Interviewer: The target is a bacterial HTH marR-type domain-containing protein.

Target sequence: MDTVENRSPFEHHVFLGILRVAETFTRSLTDMLRPFRLTLCQYSVLQALRDTETDGLKCREVGDQLISRDPDITRLLDRLEGRGFISRRREGVDRRVVRAHITAQGLDLLTTIDECVRDLHARCLGHLGHRELTTFSALLKATVEPS

Starting binder: SPKEIAKEFVKEFEKFVEEIEKNGDEGVSREELRRLKIPLKALKRLSKIDAELAIDFYKHVMKELKKQ

Designer: Every structure and binding outcome here is a computed prediction, not a measurement.

Interviewer: What is the expected outcome of changing the binder's P to D at position 39, I to F at 49 and L to Q at 53?

Designer: Predicted binding is diminished, so the starting binder remains the working design. I49 lay against target Q105 and D108, L53 against target F36 and R37, and P39 had no lasting contact. The variant cannot be placed reliably, and no single substitution can be blamed.

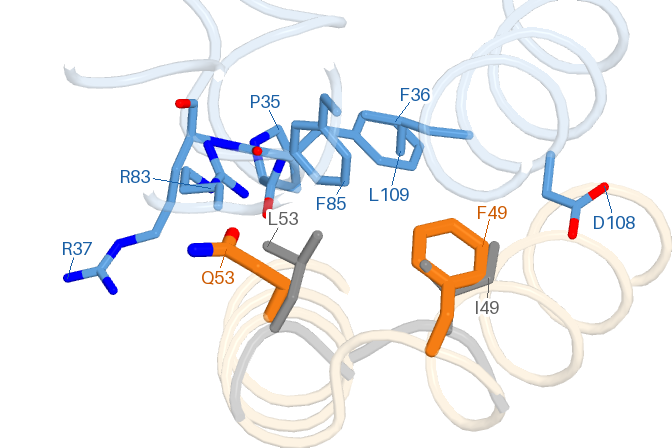
I to F at 49 and L to Q at 53 near target F36, R37 and L109, with old side chains gray, new ones orange and target residues blue. The close-ups each come from a single predicted structure, whose polar contacts are dashed; the discussion ignores those that don't recur across predictions.

Interviewer: Tell me if I to F at position 49, alone, compromises predicted binding.

Designer: It doesn't; predicted binding is far stronger, and this becomes the working design. In the binder's second helix, F49 still touches target Q105 and D108 and now reaches L109, plausibly because the larger ring covers more nonpolar surface. Binder H60 also gains contact with target R34.

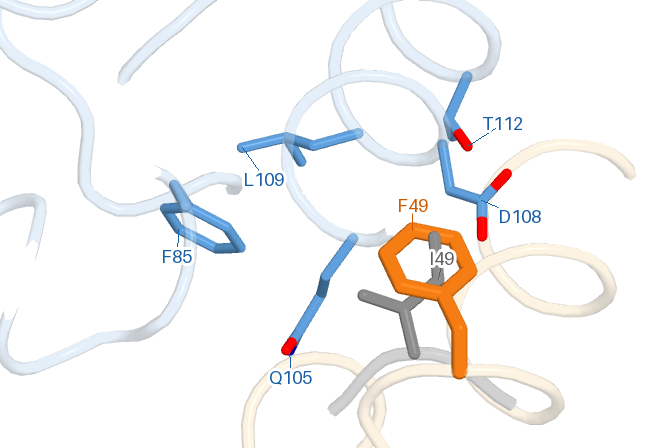
I to F at 49, with target Q105, D108 and L109.

Interviewer: Would R to H at position 35, R to K at 45 and H to Y at 60 be expected to raise or lower binding?

Designer: Lower it sharply, most likely, so the working design stays. The binder shifts, with H35 hydrogen-bonding to target D119 and Y60 meeting target D31, M32 and P35. But K45 only grazes target T111 and T112, losing arginine's hydrogen bond to T112, and binder R34 loses its salt bridge to D119.

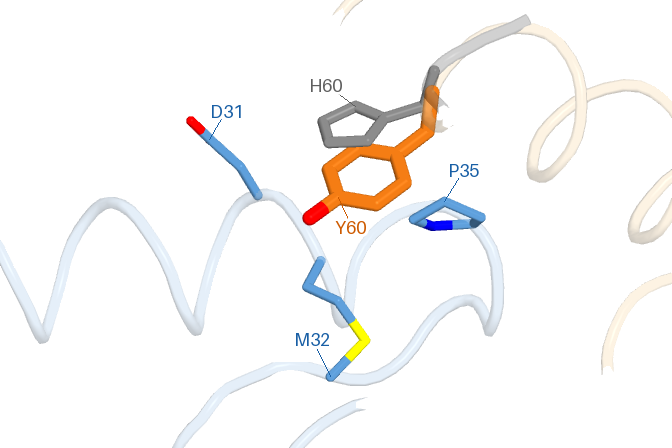
H to Y at 60 near target D31, M32 and P35, with the old binder laid onto the new pose.

Interviewer: What do you expect from R to H at position 35 and H to Y at 60, with V to H at 61?

Designer: Modelled binding improves, and all three carry forward. H35 rests against target R123, where arginine put two positive charges close together. In the third helix, Y60 keeps histidine's contacts with target R34 and P35, while H61 brushes P35, which valine didn't. This casts suspicion on the previous design's lysine at 45, though position 61 differs too.

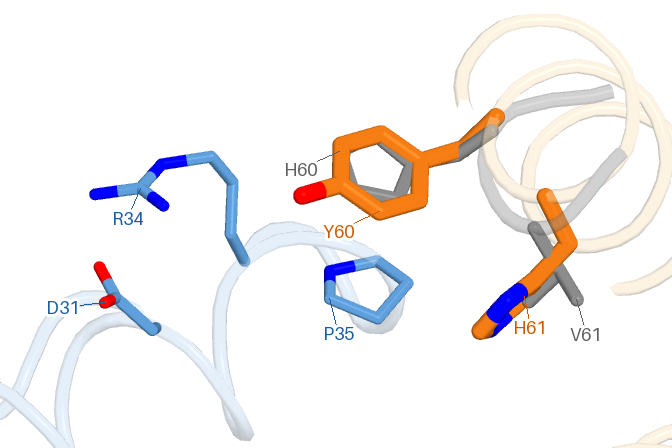
H to Y at 60 and V to H at 61, with target R34 and P35.

Interviewer: Is S to D at position 1 expected to compromise binding?

Designer: No, predicted binding is about the same. Neither residue at this end of the binder makes lasting target contact, and the working design keeps serine.

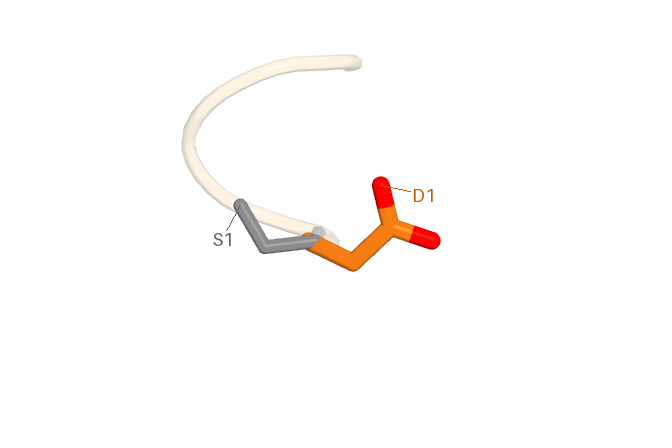
S to D at 1, with no target residue close enough to draw.

Interviewer: Is Y to E at position 60 predicted to raise or lower binding?

Designer: Lower it greatly, most likely, so tyrosine stays. Glutamate still touches target P35 but loses target R34, despite their opposite charges. That suggests this spot favors a ring's flat surface over a negative charge.

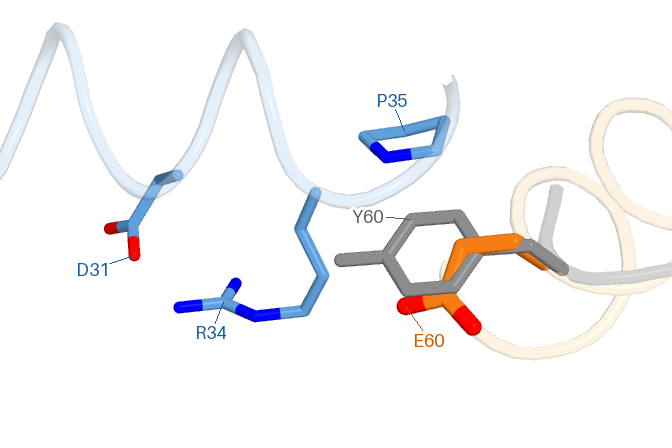
Y to E at 60, with target D31, R34 and P35.

Interviewer: What is the expected outcome of reverting F to I at position 49?

Designer: Computed binding is diminished, so phenylalanine stays. Both residues make a backbone hydrogen bond to target Q105 and touch D108, but isoleucine misses L109, again pointing to the ring's reach.

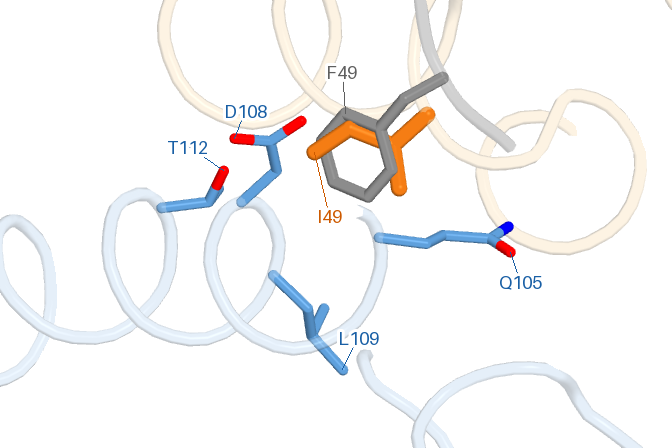
F to I at 49, with target Q105, D108 and L109.

Interviewer: Tell me if Y to F at position 60 compromises modelled binding.

Designer: No, binding is predicted to stay intact. Phenylalanine covers target R34 and P35 as tyrosine does, so the hydroxyl seems dispensable. The working design retains Y60.

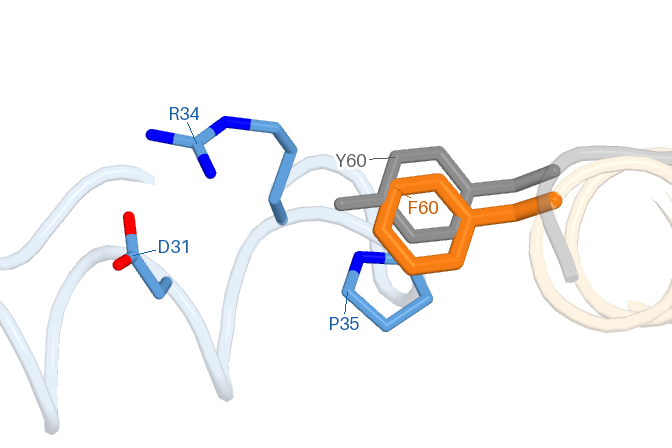
Y to F at 60, with target R34 and P35.

Interviewer: Is L to W at position 53 expected to raise or lower binding?

Designer: Lower it steeply, most likely, and leucine stays. L53, in the third helix, nestles against target F36 and R37. With tryptophan no dependable complex emerges, perhaps because it is too bulky for that space.

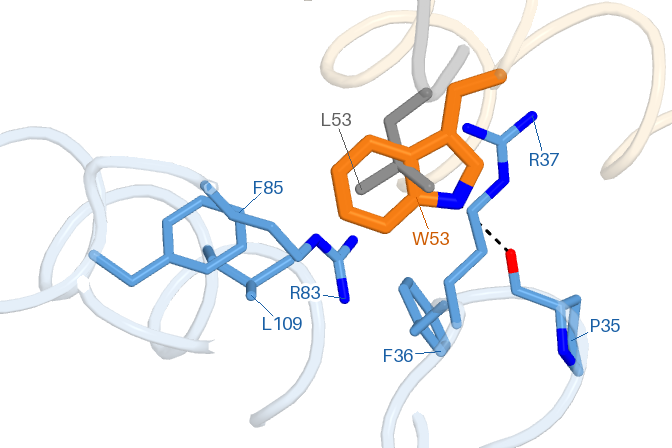
L to W at 53, with target F36, R37 and F85.

Interviewer: What is the likely outcome of R to V at position 34 and R to A at 45?

Designer: Predicted binding is much weaker, so both arginines stay. Binder R34 formed a salt bridge with target D119, and R45 lay against target T112. Short nonpolar side chains offer neither the charge nor the reach. The binder's placement becomes uncertain, and the two effects can't be separated.

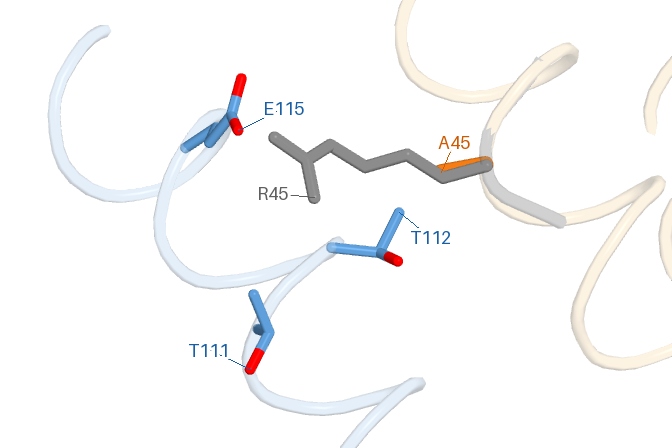
R to A at 45 near target T111 and T112, with the variant laid onto the earlier pose.

Interviewer: Do P to N at position 39 and D to N at 56 compromise predicted binding?

Designer: They don't; they are predicted to strengthen it, and both join the working design. N56 trades aspartate's salt bridge with target R37 for a hydrogen bond to the target's P35 backbone, while still touching R37. Its amide can donate such a bond, unlike a carboxylate. N39 lightly meets target C116, where proline had no lasting contact, and may suit the second helix better. Either substitution could account for the gain.

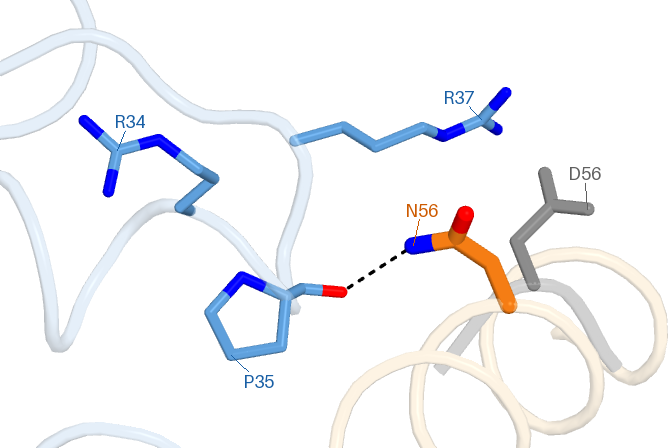
D to N at 56, with target P35 and R37.

Interviewer: Would I to L at position 38 be expected to raise or lower binding?

Designer: Neither; it would likely leave predicted binding unchanged, so isoleucine stays. These similarly sized side chains both contact target E115, C116 and D119. Binder H35 loses a hydrogen bond to D119, at no evident cost.

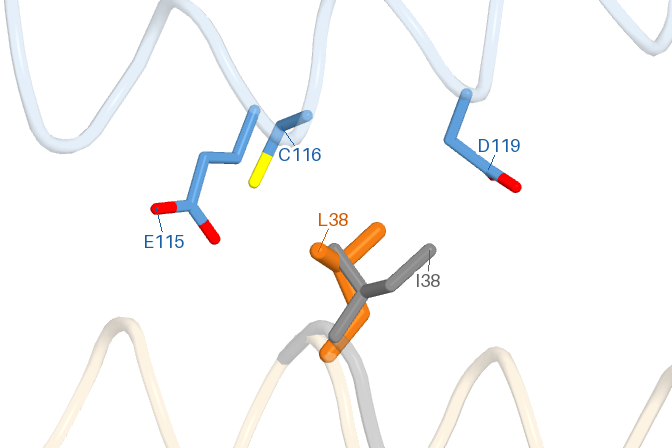
I to L at 38, with target E115, C116 and D119.

Interviewer: What is the expected outcome of L to A at position 53?

Designer: Modelled binding is greatly diminished, so leucine stays. Alanine loses target F36 and only skims P35, R37 and R83, while binder L46 loses target T112. New salt bridges, from binder D50 to target R83 and binder E52 to target R37, don't compensate. With both alanine and tryptophan faring badly, size seems to matter here.

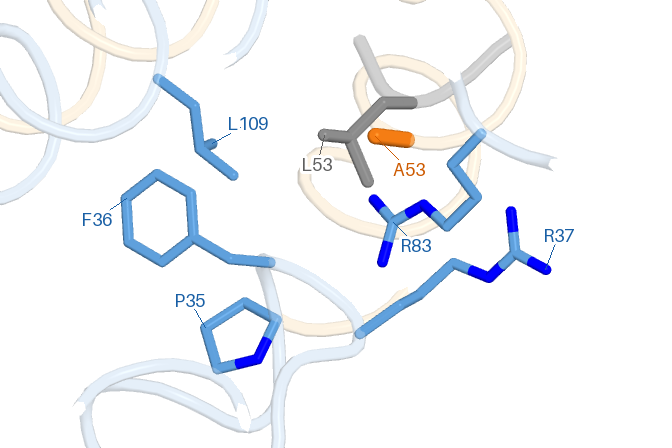
L to A at 53, with target F36, R37 and R83.

Interviewer: Tell me if H to F at position 35, N to V at 39 and K to E at 41 compromise computed binding.

Designer: Yes, severely by prediction, and none is kept. The binder shifts, and all three positions lose touch with the target. Gone are H35's hydrogen bond to target D119 and the salt bridges from binder K41 to target E115 and binder R34 to D119. Glutamate at 41 could repel E115, but that effect isn't isolated.

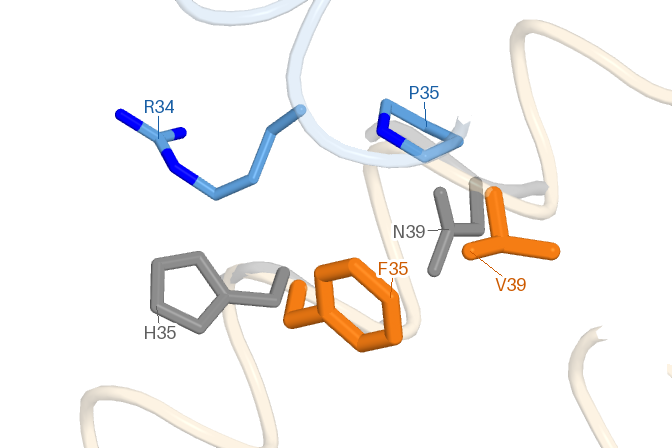
H to F at 35 and N to V at 39, with target R34 and P35 and the old binder laid onto the new pose.

Interviewer: Are K to L at position 41, F to W at 57 and H to L at 61 predicted to raise or lower binding?

Designer: Lower it a lot, most likely, so the working design stands. W57 adds target M32 and C116 to phenylalanine's contacts with P35 and F36. However, L41 cannot form the salt bridge to target E115, L61 loses target P35, and binder F49, N56 and Y60 each lose a contact. The losses apparently outweigh tryptophan's wider reach.

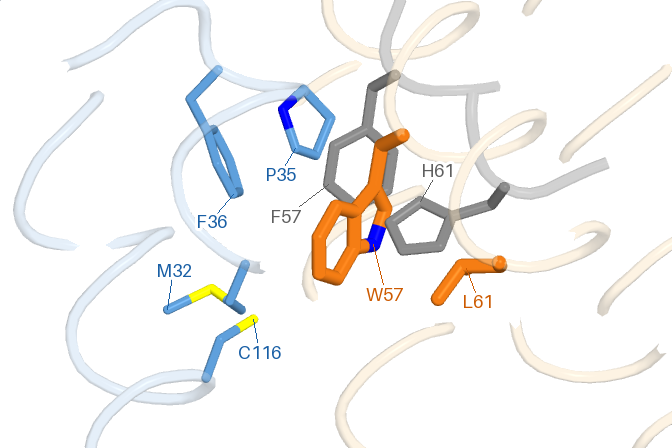
F to W at 57 and H to L at 61, with target M32, P35, F36 and C116.

Interviewer: What do you expect from R to K at position 34, K to G at 41 and L to W at 53?

Designer: Binding is predicted to be far weaker, so none is carried forward. The binder can't be positioned with confidence. Glycine removes the charge that paired with target E115, and tryptophan, replacing the leucine against target F36, already fared badly alone. Whether lysine could serve at 34 remains open.

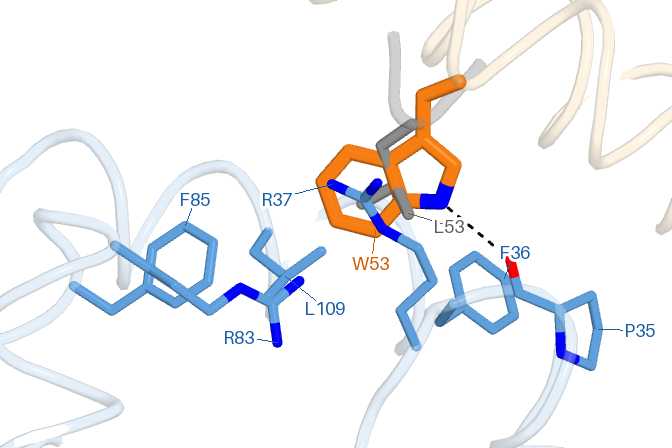
L to W at 53, with target F36, R37 and F85.

Interviewer: Which design is best overall?

Designer: The working design, with H35, N39, F49, N56, Y60 and H61. Its modelled interface is confident, and its predicted binding is far better than the starting binder's.

Final binder: SPKEIAKEFVKEFEKFVEEIEKNGDEGVSREELRHLKINLKALKRLSKFDAELAINFYKYHMKELKKQ

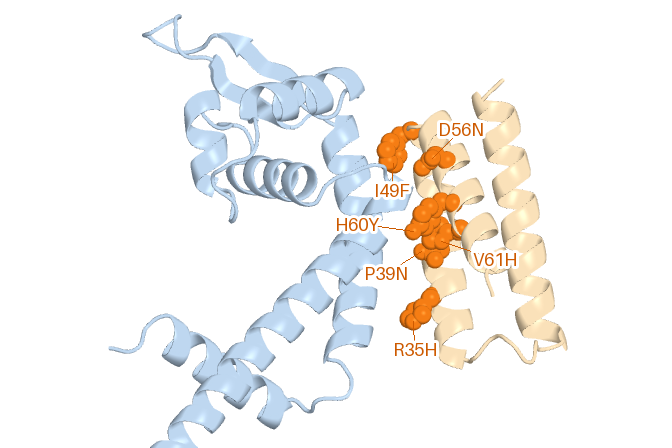
The final complex, target pale blue and binder pale orange, with side chains that differ from the start as orange spheres.

Interviewer: What does this target want from a binder?

Designer: The predictions favor phenylalanine at binder position 49 reaching target L109, leucine at 53 against target F36, and tyrosine or phenylalanine at 60 over target R34 and P35. Isoleucine or leucine suits 38, and binder L46 and F57 also contact F36.

On evidence from grouped substitutions, they favor binder R34 and K41 opposite the target's acidic D119 and E115, R45 against target T112, H35 beside target R123, and N56 and H61 at target P35.

They argue against a much smaller or larger residue at 53, glutamate at 60 and, less certainly, removing the positive charges at 34, 41 and 45.